Scientist: The target is a BTB domain-containing protein from Teratosphaeriaceae, and the binder is a small three-helix protein.
Target sequence: MDDTTVERPARRDVIVVEGGDIILALPQDQFLQVSSVVLSYASPVFKALFGPRFKESSQVRSDVQPKEVALPEDDPVIMTDLCHLLHSQKPSNHNERGVSSPQELYALAVAADKYDCVHTISLQTEAMLSRFLAFRGTVKLSFQQMAYLIAAAASLNHGRHYYLFTKRLILDYYELYSGLITDKTDEILSLETILTKNSVRPPV
Starting binder: MKEKEKKLEELKKQVVFMLIILKLLKKRPDLFISGFIDDDDDDDDDDDEEEVKKEFEEYYDILEKKFEEMLKELEELLEELEE

Co-folded model of the target and the binder:
């Protein structure tokens, strides 16, 4: 009836690349100006989404009207970060830390899988996961946060991070499940050996 | 009665935790095994990937059997509370 009293958020425009020929229209009035060439090269899904008419245009003009493409089911924060990464750029000031939590990193991994571009951002996501390896001391990751990191590493194909986070989860919560593994000391020692193998080997 | 209900809630948490561990180990065994091998920086490492994989699968089977025993204990405790 009347929602004249409802305040609508202002339109948010982010220029991922100057002269981009595509505007991605995301929820919450988020708009991203991106390059169809960059996204199509990085992602077979974007390549199919943009269609052959972008390939048939030999005259890409940085003139007045980039084409709008709606992505109504995608998270605007995560897609902004993904698009910056795909253009080899730093995440925008919208979230100054970019991907700042295990939950957000997992959401980024899901988005990268959806658009089939995990391999394109592999070095950047490796660096993001590595930040969480250094968490020690007074701040510990929760079980749920560790599960998000393990799931993200699996989706991003980072075997070293997958192994190290899984090992840490098991070791940090060993007391929770060790009482259910019987009094067979050999089984417990064998599991601990597999989880700690080579941690004390001298360097060659 | 209340002691059995407390034991039941604790057992449920332990079952969920073990299930999560089993799923994590089985989700990407290729990544777990390759990550385990890559963590070894000893260059006289003659580890046969097939031998490491076999040992990992044997440990996984042992853990899976322990999980099945936990489920049976849970079922027995639930039946006792229904009496």
């Amino acid at each position: 009836m009347d929602d004249t009293t409802v305040e609508r958020p202002a339109r948010r425009d982010v220029i991922v690349v100057e002269g981009g020929d595509i505007i991605l229209a995301l929820p919450q009035d988020q708009f991203l100006q991106v390059s169809s060439v960059v996204l199509s090269y990085a992602s077979p899904v974007f390549k199919a989404l943009f269609g052959p008419r972008f390939k048939e245009s030999s005259q890409v003009r940085s003139d007045v009207q980039p084409k709008e493409v709606a992505l109504p089911e995608d998270d605007p924060v995560i897609m902004t970060d993904l698009c910056h990464l795909l253009h080899s750029q730093k995440p925008s000031n919208h979230n100054e830390r970019g991907v700042s939590s295990p939950q957000e990193l997992y959401a980024l991994a899901v988005a990268a899988d959806k658009y089939d571009c995990v391999h394109t951002i592999s070095l950047q996501t490796e660096a993001m996961l590595s930040r969480f390896l250094a968490f020690r001391g007074t701040v510990k990751l929760s079980f749920q946060q560790m599960a998000y990191l393990i799931a993200a590493a699996a989706s991003l194909n980072h075997g070293r991070h997958y192994y190290l986070f899984t090992k840490r989860l098991i070791l940090d919560y060993y007391e929770l499940y060790s009482g259910l593994i019987t009094d067979k000391t050999d089984e417990i020692l064998s599991l601990e050996t597999i989880l700690t193998k080579n941690s004390v080997r001298p360097p060659v | 009665m209340k002691e059995k209900e407390k034991k039941l809630e604790e057992l449920k948490k332990q079952v969920v935790f073990m299930l999560i561990i089993l799923k994590l180990l089985k989700k990407r065994p290729d990544l777990f095994i390759s990550g385990f091998i890559d963590d070894d920086d000893d260059d006289d490492d003659d580890d046969d990937e097939e031998e490491v994989k076999k040992e990992f699968e044997e440990y996984y089977d042992i853990l899976e059997k322990k999980f099945e025993e936990m489920l049976k204990e849970l079922e027995e405790l639930l039946e006792e509370l229904e009496e």
Every structure and every effect on binding we discuss is the output of a structure prediction model scoring the interface, not a laboratory measurement. The first variant is F32W. F32 sits on the binder's helix 2, where it packs against the target's Y162, Y163 and T166. What does a larger aromatic do there?

Colleague: The substitution is predicted to boost binding, so F32W becomes the current lead. W32 still lies against Y162 and Y163, and it now hydrogen-bonds to T166, while the binder as a whole settles a little differently. A likely reason is that tryptophan stays aromatic for the two tyrosines but adds an N–H group, which suits a threonine better than a plain phenyl ring does.

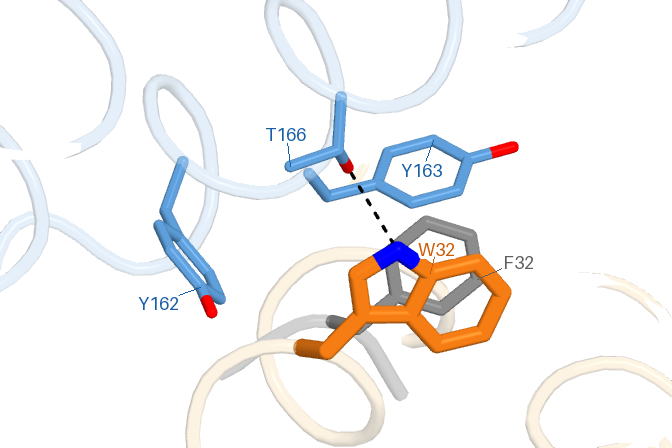
F32W on the binder, with the old side chain in gray, the new one in orange and the target's Y162, Y163 and T166 in blue. Dashes in these pictures mark polar contacts in a single prediction; a bond that most other predictions lack is treated as absent in the text.

Scientist: Next is I21L, on helix 1. In the current lead, I21 packs on the target's F143, A147 and L169. Leucine has the same number of atoms, so does the swap matter?

Colleague: It is expected to hurt binding, and the current lead stays. The pose shifts, and L21 touches I170 instead of its three former partners. Nearby, L25 loses its backbone hydrogen bond to Y162. Both residues are equally greasy, so the difference is probably one of shape: the branch sits at a different point along the side chain.

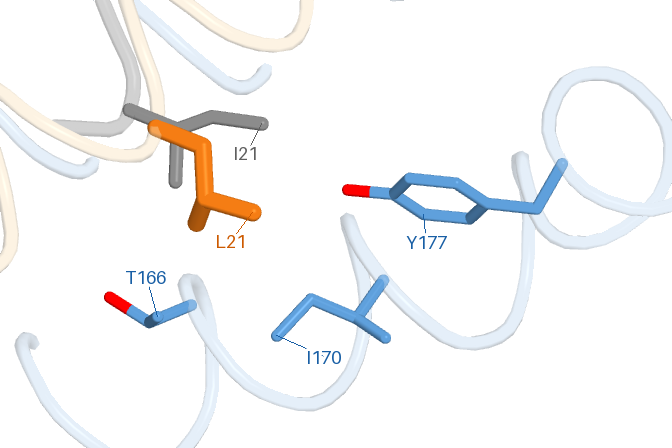
I21L, with the old binder laid onto the new pose and the target's T166, I170 and Y177 drawn.

Scientist: Staying on helix 1, F17I replaces an aromatic ring with a smaller aliphatic chain. F17 packs on the target's F143, Q144 and A147.

Colleague: This one ranks better, and F17I is carried forward as the current lead. I17 keeps F143 and Q144 but no longer reaches A147. One contact fewer doesn't explain a gain. The smaller side chain may relieve some crowding, but that is a guess.

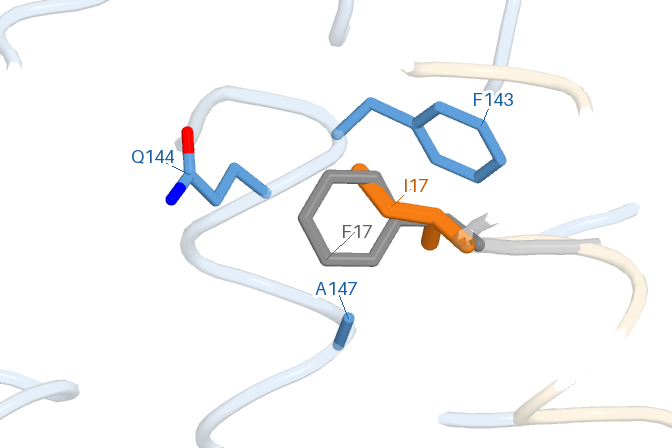
F17I, with the old binder laid onto the new pose and the target's F143, Q144 and A147 drawn.

Scientist: The next variant carries two substitutions, M18V on helix 1 and F36L on helix 2. M18 packs on the target's F143, and F36 on its Y163.

Colleague: Together they are predicted to diminish binding by a large margin, so neither is kept. V18 has no steady contact with the target, while L36 still packs on Y163. The pose also moves, and L63 on helix 3 comes away from I170. Valine's shorter reach may account for the lost contact at 18, but the pair can't tell us how much each substitution costs.

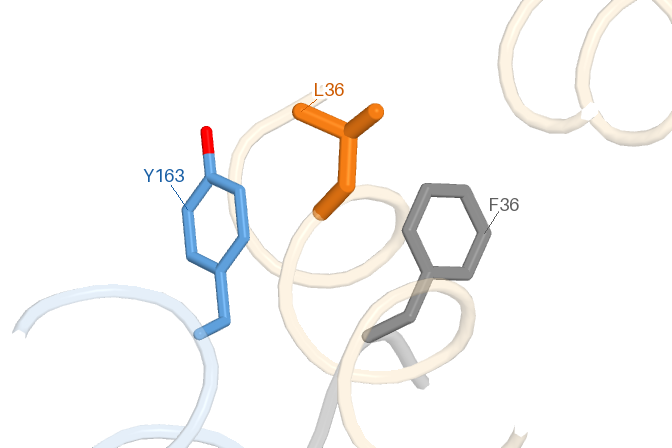
F36L, one of the pair's two substitutions, beside the target's Y163.

Scientist: What about E73Y, near the end of helix 3? E73 has no steady contact with the target, so a tyrosine there could add one.

Colleague: It does add one, as Y73 packs on the target's L180, yet the variant ranks far worse and is dropped. The binder shifts, and although V15 and M18 pick up new neighbors, W32 loses its hydrogen bond to T166, L24 leaves A151 and I17 leaves Q144. Perhaps a bulky ring at the edge gains less than it costs by disturbing the contacts already made.

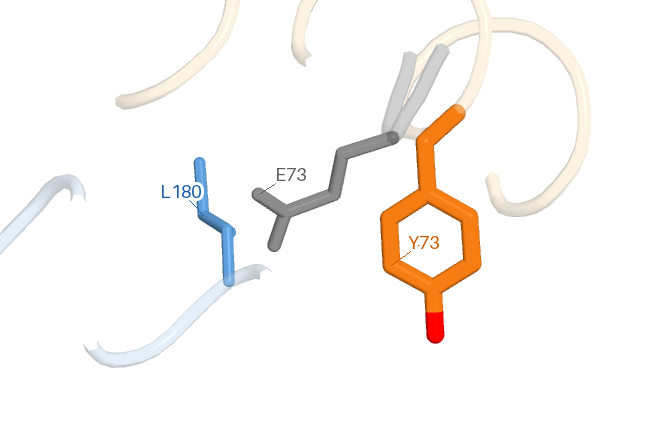
E73Y, with the old binder laid onto the new pose and the target's L180 drawn.

Scientist: Y59N is also on helix 3. The Y59 side chain hydrogen-bonds to the backbone of the target's T166 and packs on T166 and I170. Asparagine is smaller but can still hydrogen-bond.

Colleague: The predicted effect is negative, and the current lead is unchanged. N59 hydrogen-bonds to K167 instead and keeps some packing on I170. The pose moves, and W32 again loses its bond to T166. Asparagine probably offers too little nonpolar surface to replace the tyrosine ring.

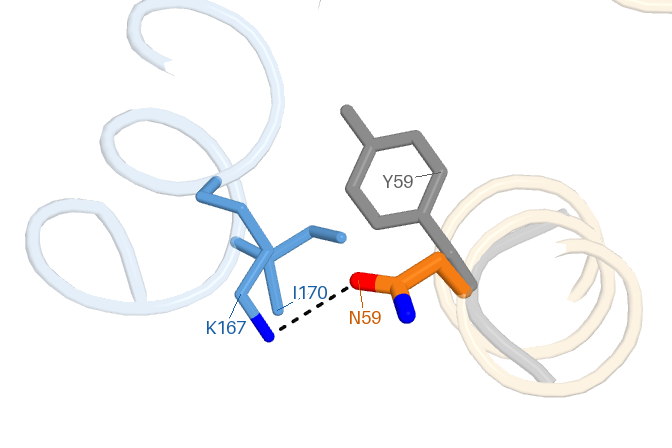
Y59N, with the old binder laid onto the new pose and the target's K167 and I170 drawn.

Scientist: The same position then gets Y59S, which is smaller still. It gives up the same tyrosine contacts with T166 and I170.

Colleague: Here binding is predicted to be about the same, so the substitution isn't adopted. S59 only grazes I170, and W32's bond to T166 is gone. On the other side of the ledger, M18 and M70 both move onto the target's Y173, which may offset the loss. It seems the tyrosine isn't essential at 59.

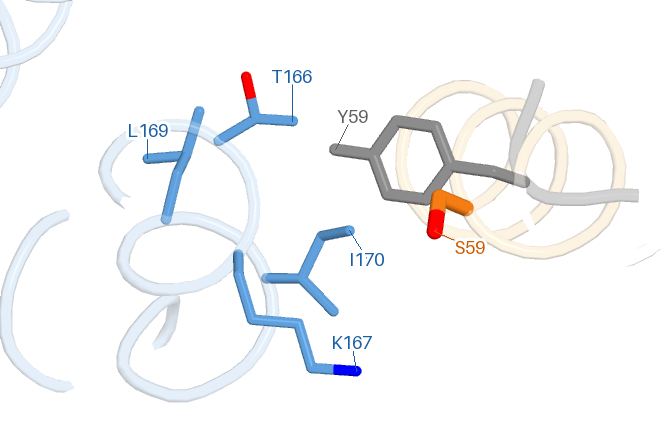
Y59S, with the target's T166, K167, L169 and I170 drawn.

Scientist: Back on helix 1, L24V shortens a side chain that packs on the target's A151. L24 also makes a backbone hydrogen bond to Y162.

Colleague: That trim is expected to hurt binding badly, and L24 stays. The puzzle is that V24 keeps the backbone bond and packs on I150, A151 and Y162, more neighbors than before. So the contacts at 24 don't explain the result. Elsewhere the pose shifts, Q14 loses F143, and E69 ends up near the target's E187, where two negative charges would repel.

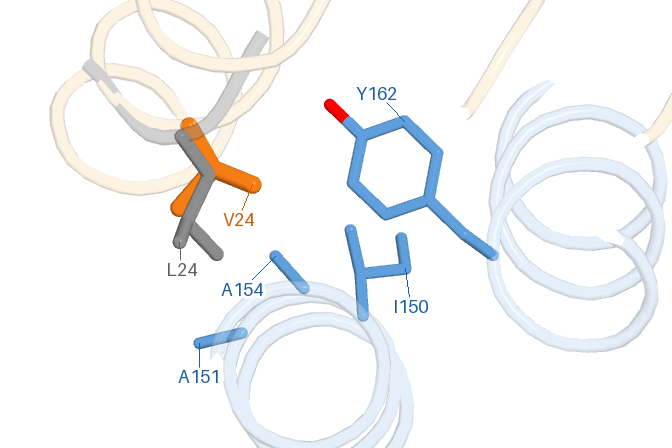
L24V, with the old binder laid onto the new pose and the target's I150, A151, A154 and Y162 drawn.

Scientist: Now a pair on helix 3: Y59L and K66L. Y59 has its hydrogen bond to the T166 backbone and its packing on T166 and I170, while K66 packs on the target's Y173.

Colleague: The pair is predicted to boost binding, and both substitutions go into the current lead. L59 now packs on I170, L191, I194 and L195, and L66 on I181 and K184. The binder also resettles, bringing I17 onto Y173 and I20 onto F143. Leucine at 59 plausibly suits that cluster of nonpolar side chains, but the two substitutions came together, so the gain can't be divided between them.

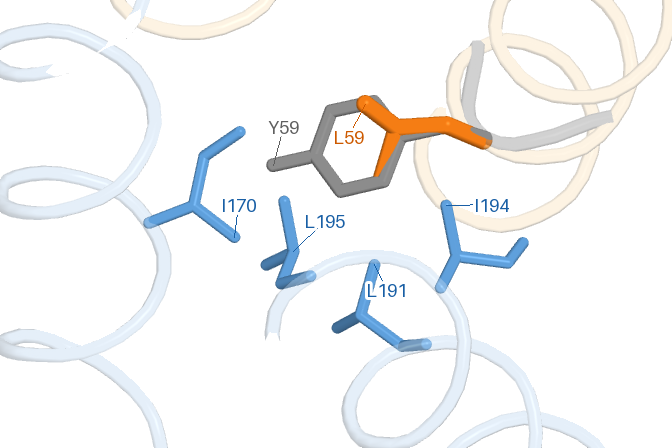
Y59L, one of the pair's two substitutions, with the old binder laid onto the new pose and the target's I170, L191, I194 and L195 drawn.

Scientist: K72M is on helix 3 too, at a lysine with no steady target contact. Does a greasier side chain find something to touch?

Colleague: No, M72 has no steady contact either, and the variant ranks level with the current lead, which stays. A side chain that doesn't reach the target has little chance to change the interface directly.

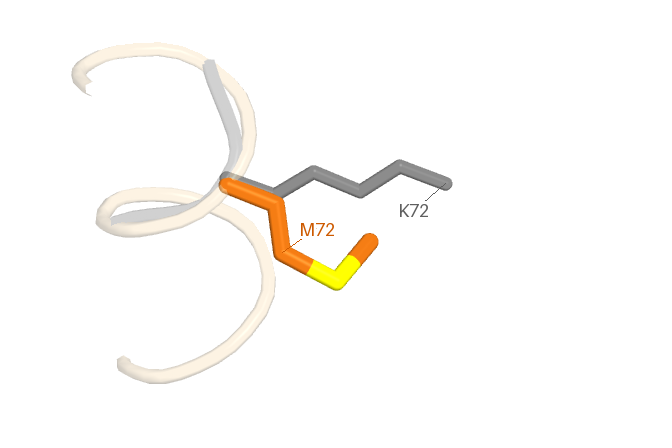
K72M on the binder, with no target residue close enough to be drawn.

Scientist: R28L changes the loop between helices 1 and 2. R28's side chain hydrogen-bonds to N157 and to the backbone of A154, its own backbone bonds to Y162, and it packs on A154 and Y162.

Colleague: Losing that arginine is predicted to diminish binding by a wide margin, so it remains. L28 has only faint contact with A154 and Y162, and every one of those hydrogen bonds is gone. The pose shifts, with I21, L24 and K27 each losing a target contact. Leucine's side chain can't form hydrogen bonds, which fits the loss.

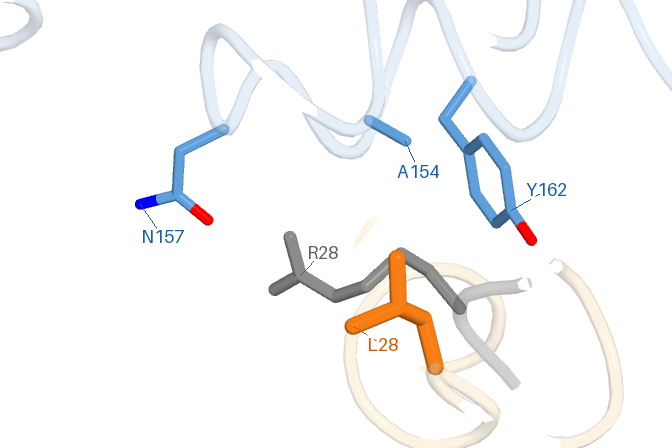
R28L, with the target's A154, N157 and Y162 drawn.

Scientist: Another pair: L24A on helix 1 and F36Q on helix 2. In the current lead, L24 packs on the target's A147 and I150 and has its backbone bond to Y162, while F36 packs on Y163.

Colleague: The pair ranks worse, and neither is taken up. A24 keeps the backbone bond and touches Y162, but it no longer reaches A147 or I150. Q36 still packs on Y163. Alanine's small size probably contributes, in line with the poor showing of valine at 24, though the share due to F36Q is unknown.

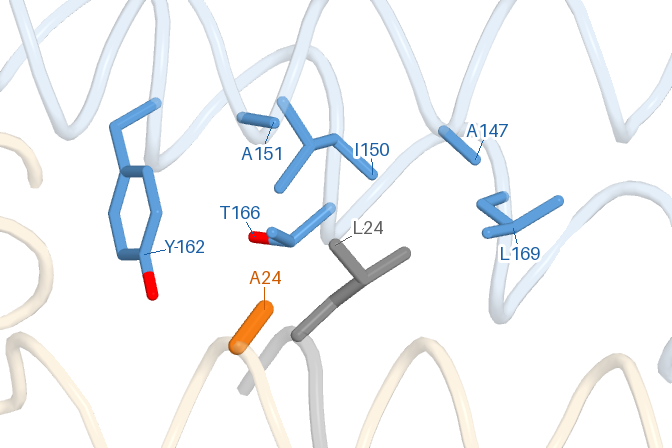
L24A, one of the pair's two substitutions, with the target's A147, I150, A151, Y162, T166 and L169 drawn.

Scientist: K65E reverses a charge on helix 3. K65 has no steady contact with the target.

Colleague: No real change is predicted, so the current lead stands. E65 forms a salt bridge with the target's K184 but also sits near E187, which is negative as well. Attraction and repulsion may roughly cancel. Farther along, K197 trades its salt bridge with E55 for one with D39.

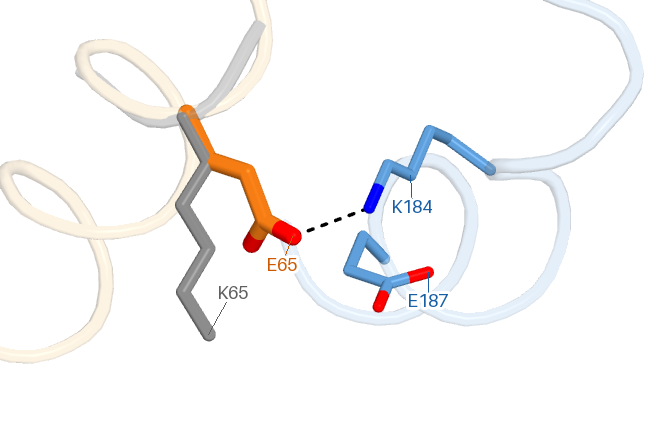
K65E, with the target's K184 and E187 drawn.

Scientist: Then K65E returns together with E69L. E69, also on helix 3, packs on the target's I181 and K184.

Colleague: Again the prediction is about level, and nothing is carried forward. L69 packs on the same two residues as E69 did, while E65 now lies against E187 without its bridge to K184. With the contacts at 69 unchanged, a flat result isn't surprising.

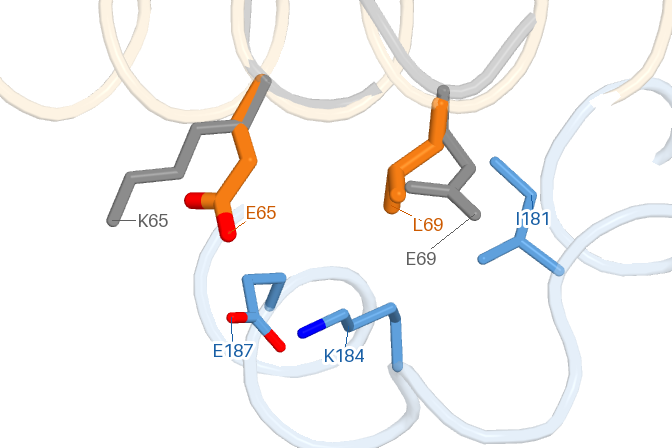
E69L and K65E together, with the target's I181, K184 and E187 drawn.

Scientist: L31T is on helix 2, where L31 packs on the target's A154, N157, G159 and Y162. Can a smaller, more polar residue hold that spot?

Colleague: Apparently not: the variant ranks far worse, and L31 is retained. The model can't place this binder reliably, so there are no new contacts worth reading. Threonine's smaller nonpolar surface is a reasonable suspect.

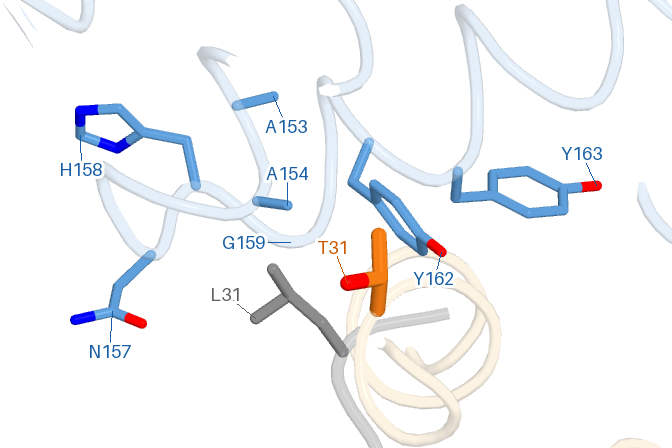
L31T, with the variant laid onto the earlier design's pose and the target's A153, A154, N157, H158, G159, Y162 and Y163 drawn.

Scientist: And L25F, on helix 1? L25 packs on the target's T166 and makes a backbone hydrogen bond to Y162.

Colleague: Binding is expected to suffer heavily, so L25 stays too. F25 still packs on T166, but the backbone bond to Y162 disappears, and I21, L24 and K27 each lose a contact. The bulkier ring may push this stretch of helix away from the target.

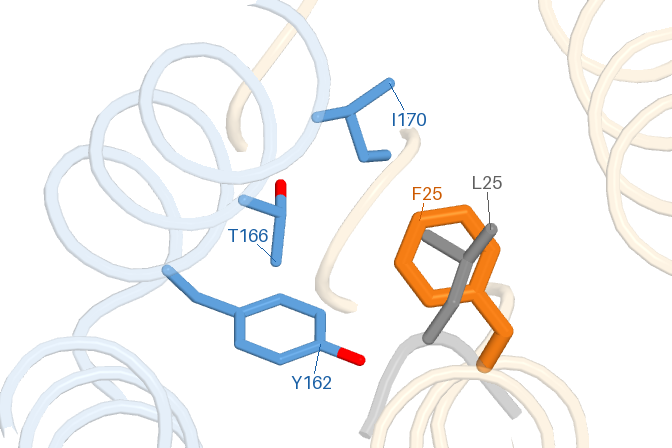
L25F, with the target's Y162, T166 and I170 drawn.

Scientist: So which design comes out best overall?

Colleague: The lead from the Y59L and K66L pair, which also carries F32W and F17I. It is predicted to bind far better than the starting design, though whether it really binds is unknown.
Final binder: MKEKEKKLEELKKQVVIMLIILKLLKKRPDLWISGFIDDDDDDDDDDDEEEVKKEFEELYDILEKLFEEMLKELEELLEELEE

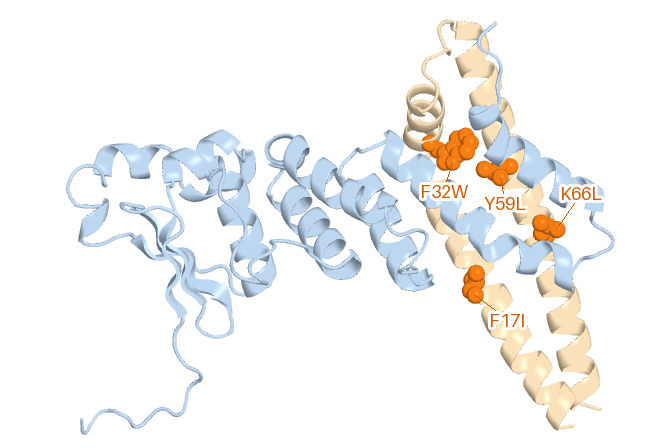
The whole final complex, with the target in pale blue, the binder in pale orange and the side chains that differ from the start as orange spheres.

Scientist: What does this target want from a binder, then?

Colleague: The predictions favor a nonpolar helix 1 with closely matched shapes: isoleucine at 17 and 21, leucine at 24 and 25. These face F143, A147, I150 and their neighbors, and even small changes at 21, 24 or 25 are costly. Position 28 calls for arginine, which bonds to N157 and the A154 backbone. On helix 2, 31 needs leucine, and 32 does best with tryptophan, which is aromatic for Y162 and Y163 and can bond to T166.

On helix 3, leucines at 59 and 66 are favored as a pair, against the nonpolar patch around I170, L191 and I194 and against I181 and K184. Serine at 59 was tolerated before that change, while asparagine was not. Positions 65 and 72 appear permissive, and so does 69, though it was only tried alongside K65E.

What to avoid is shortening or enlarging the core leucines, removing the arginine, or adding a bulky tyrosine at 73. Positions 18 and 36 remain open, since each changed only in company. The salt bridges from D39 to R160 and from E55 to K197 look sensible by charge, but neither acidic residue was itself substituted.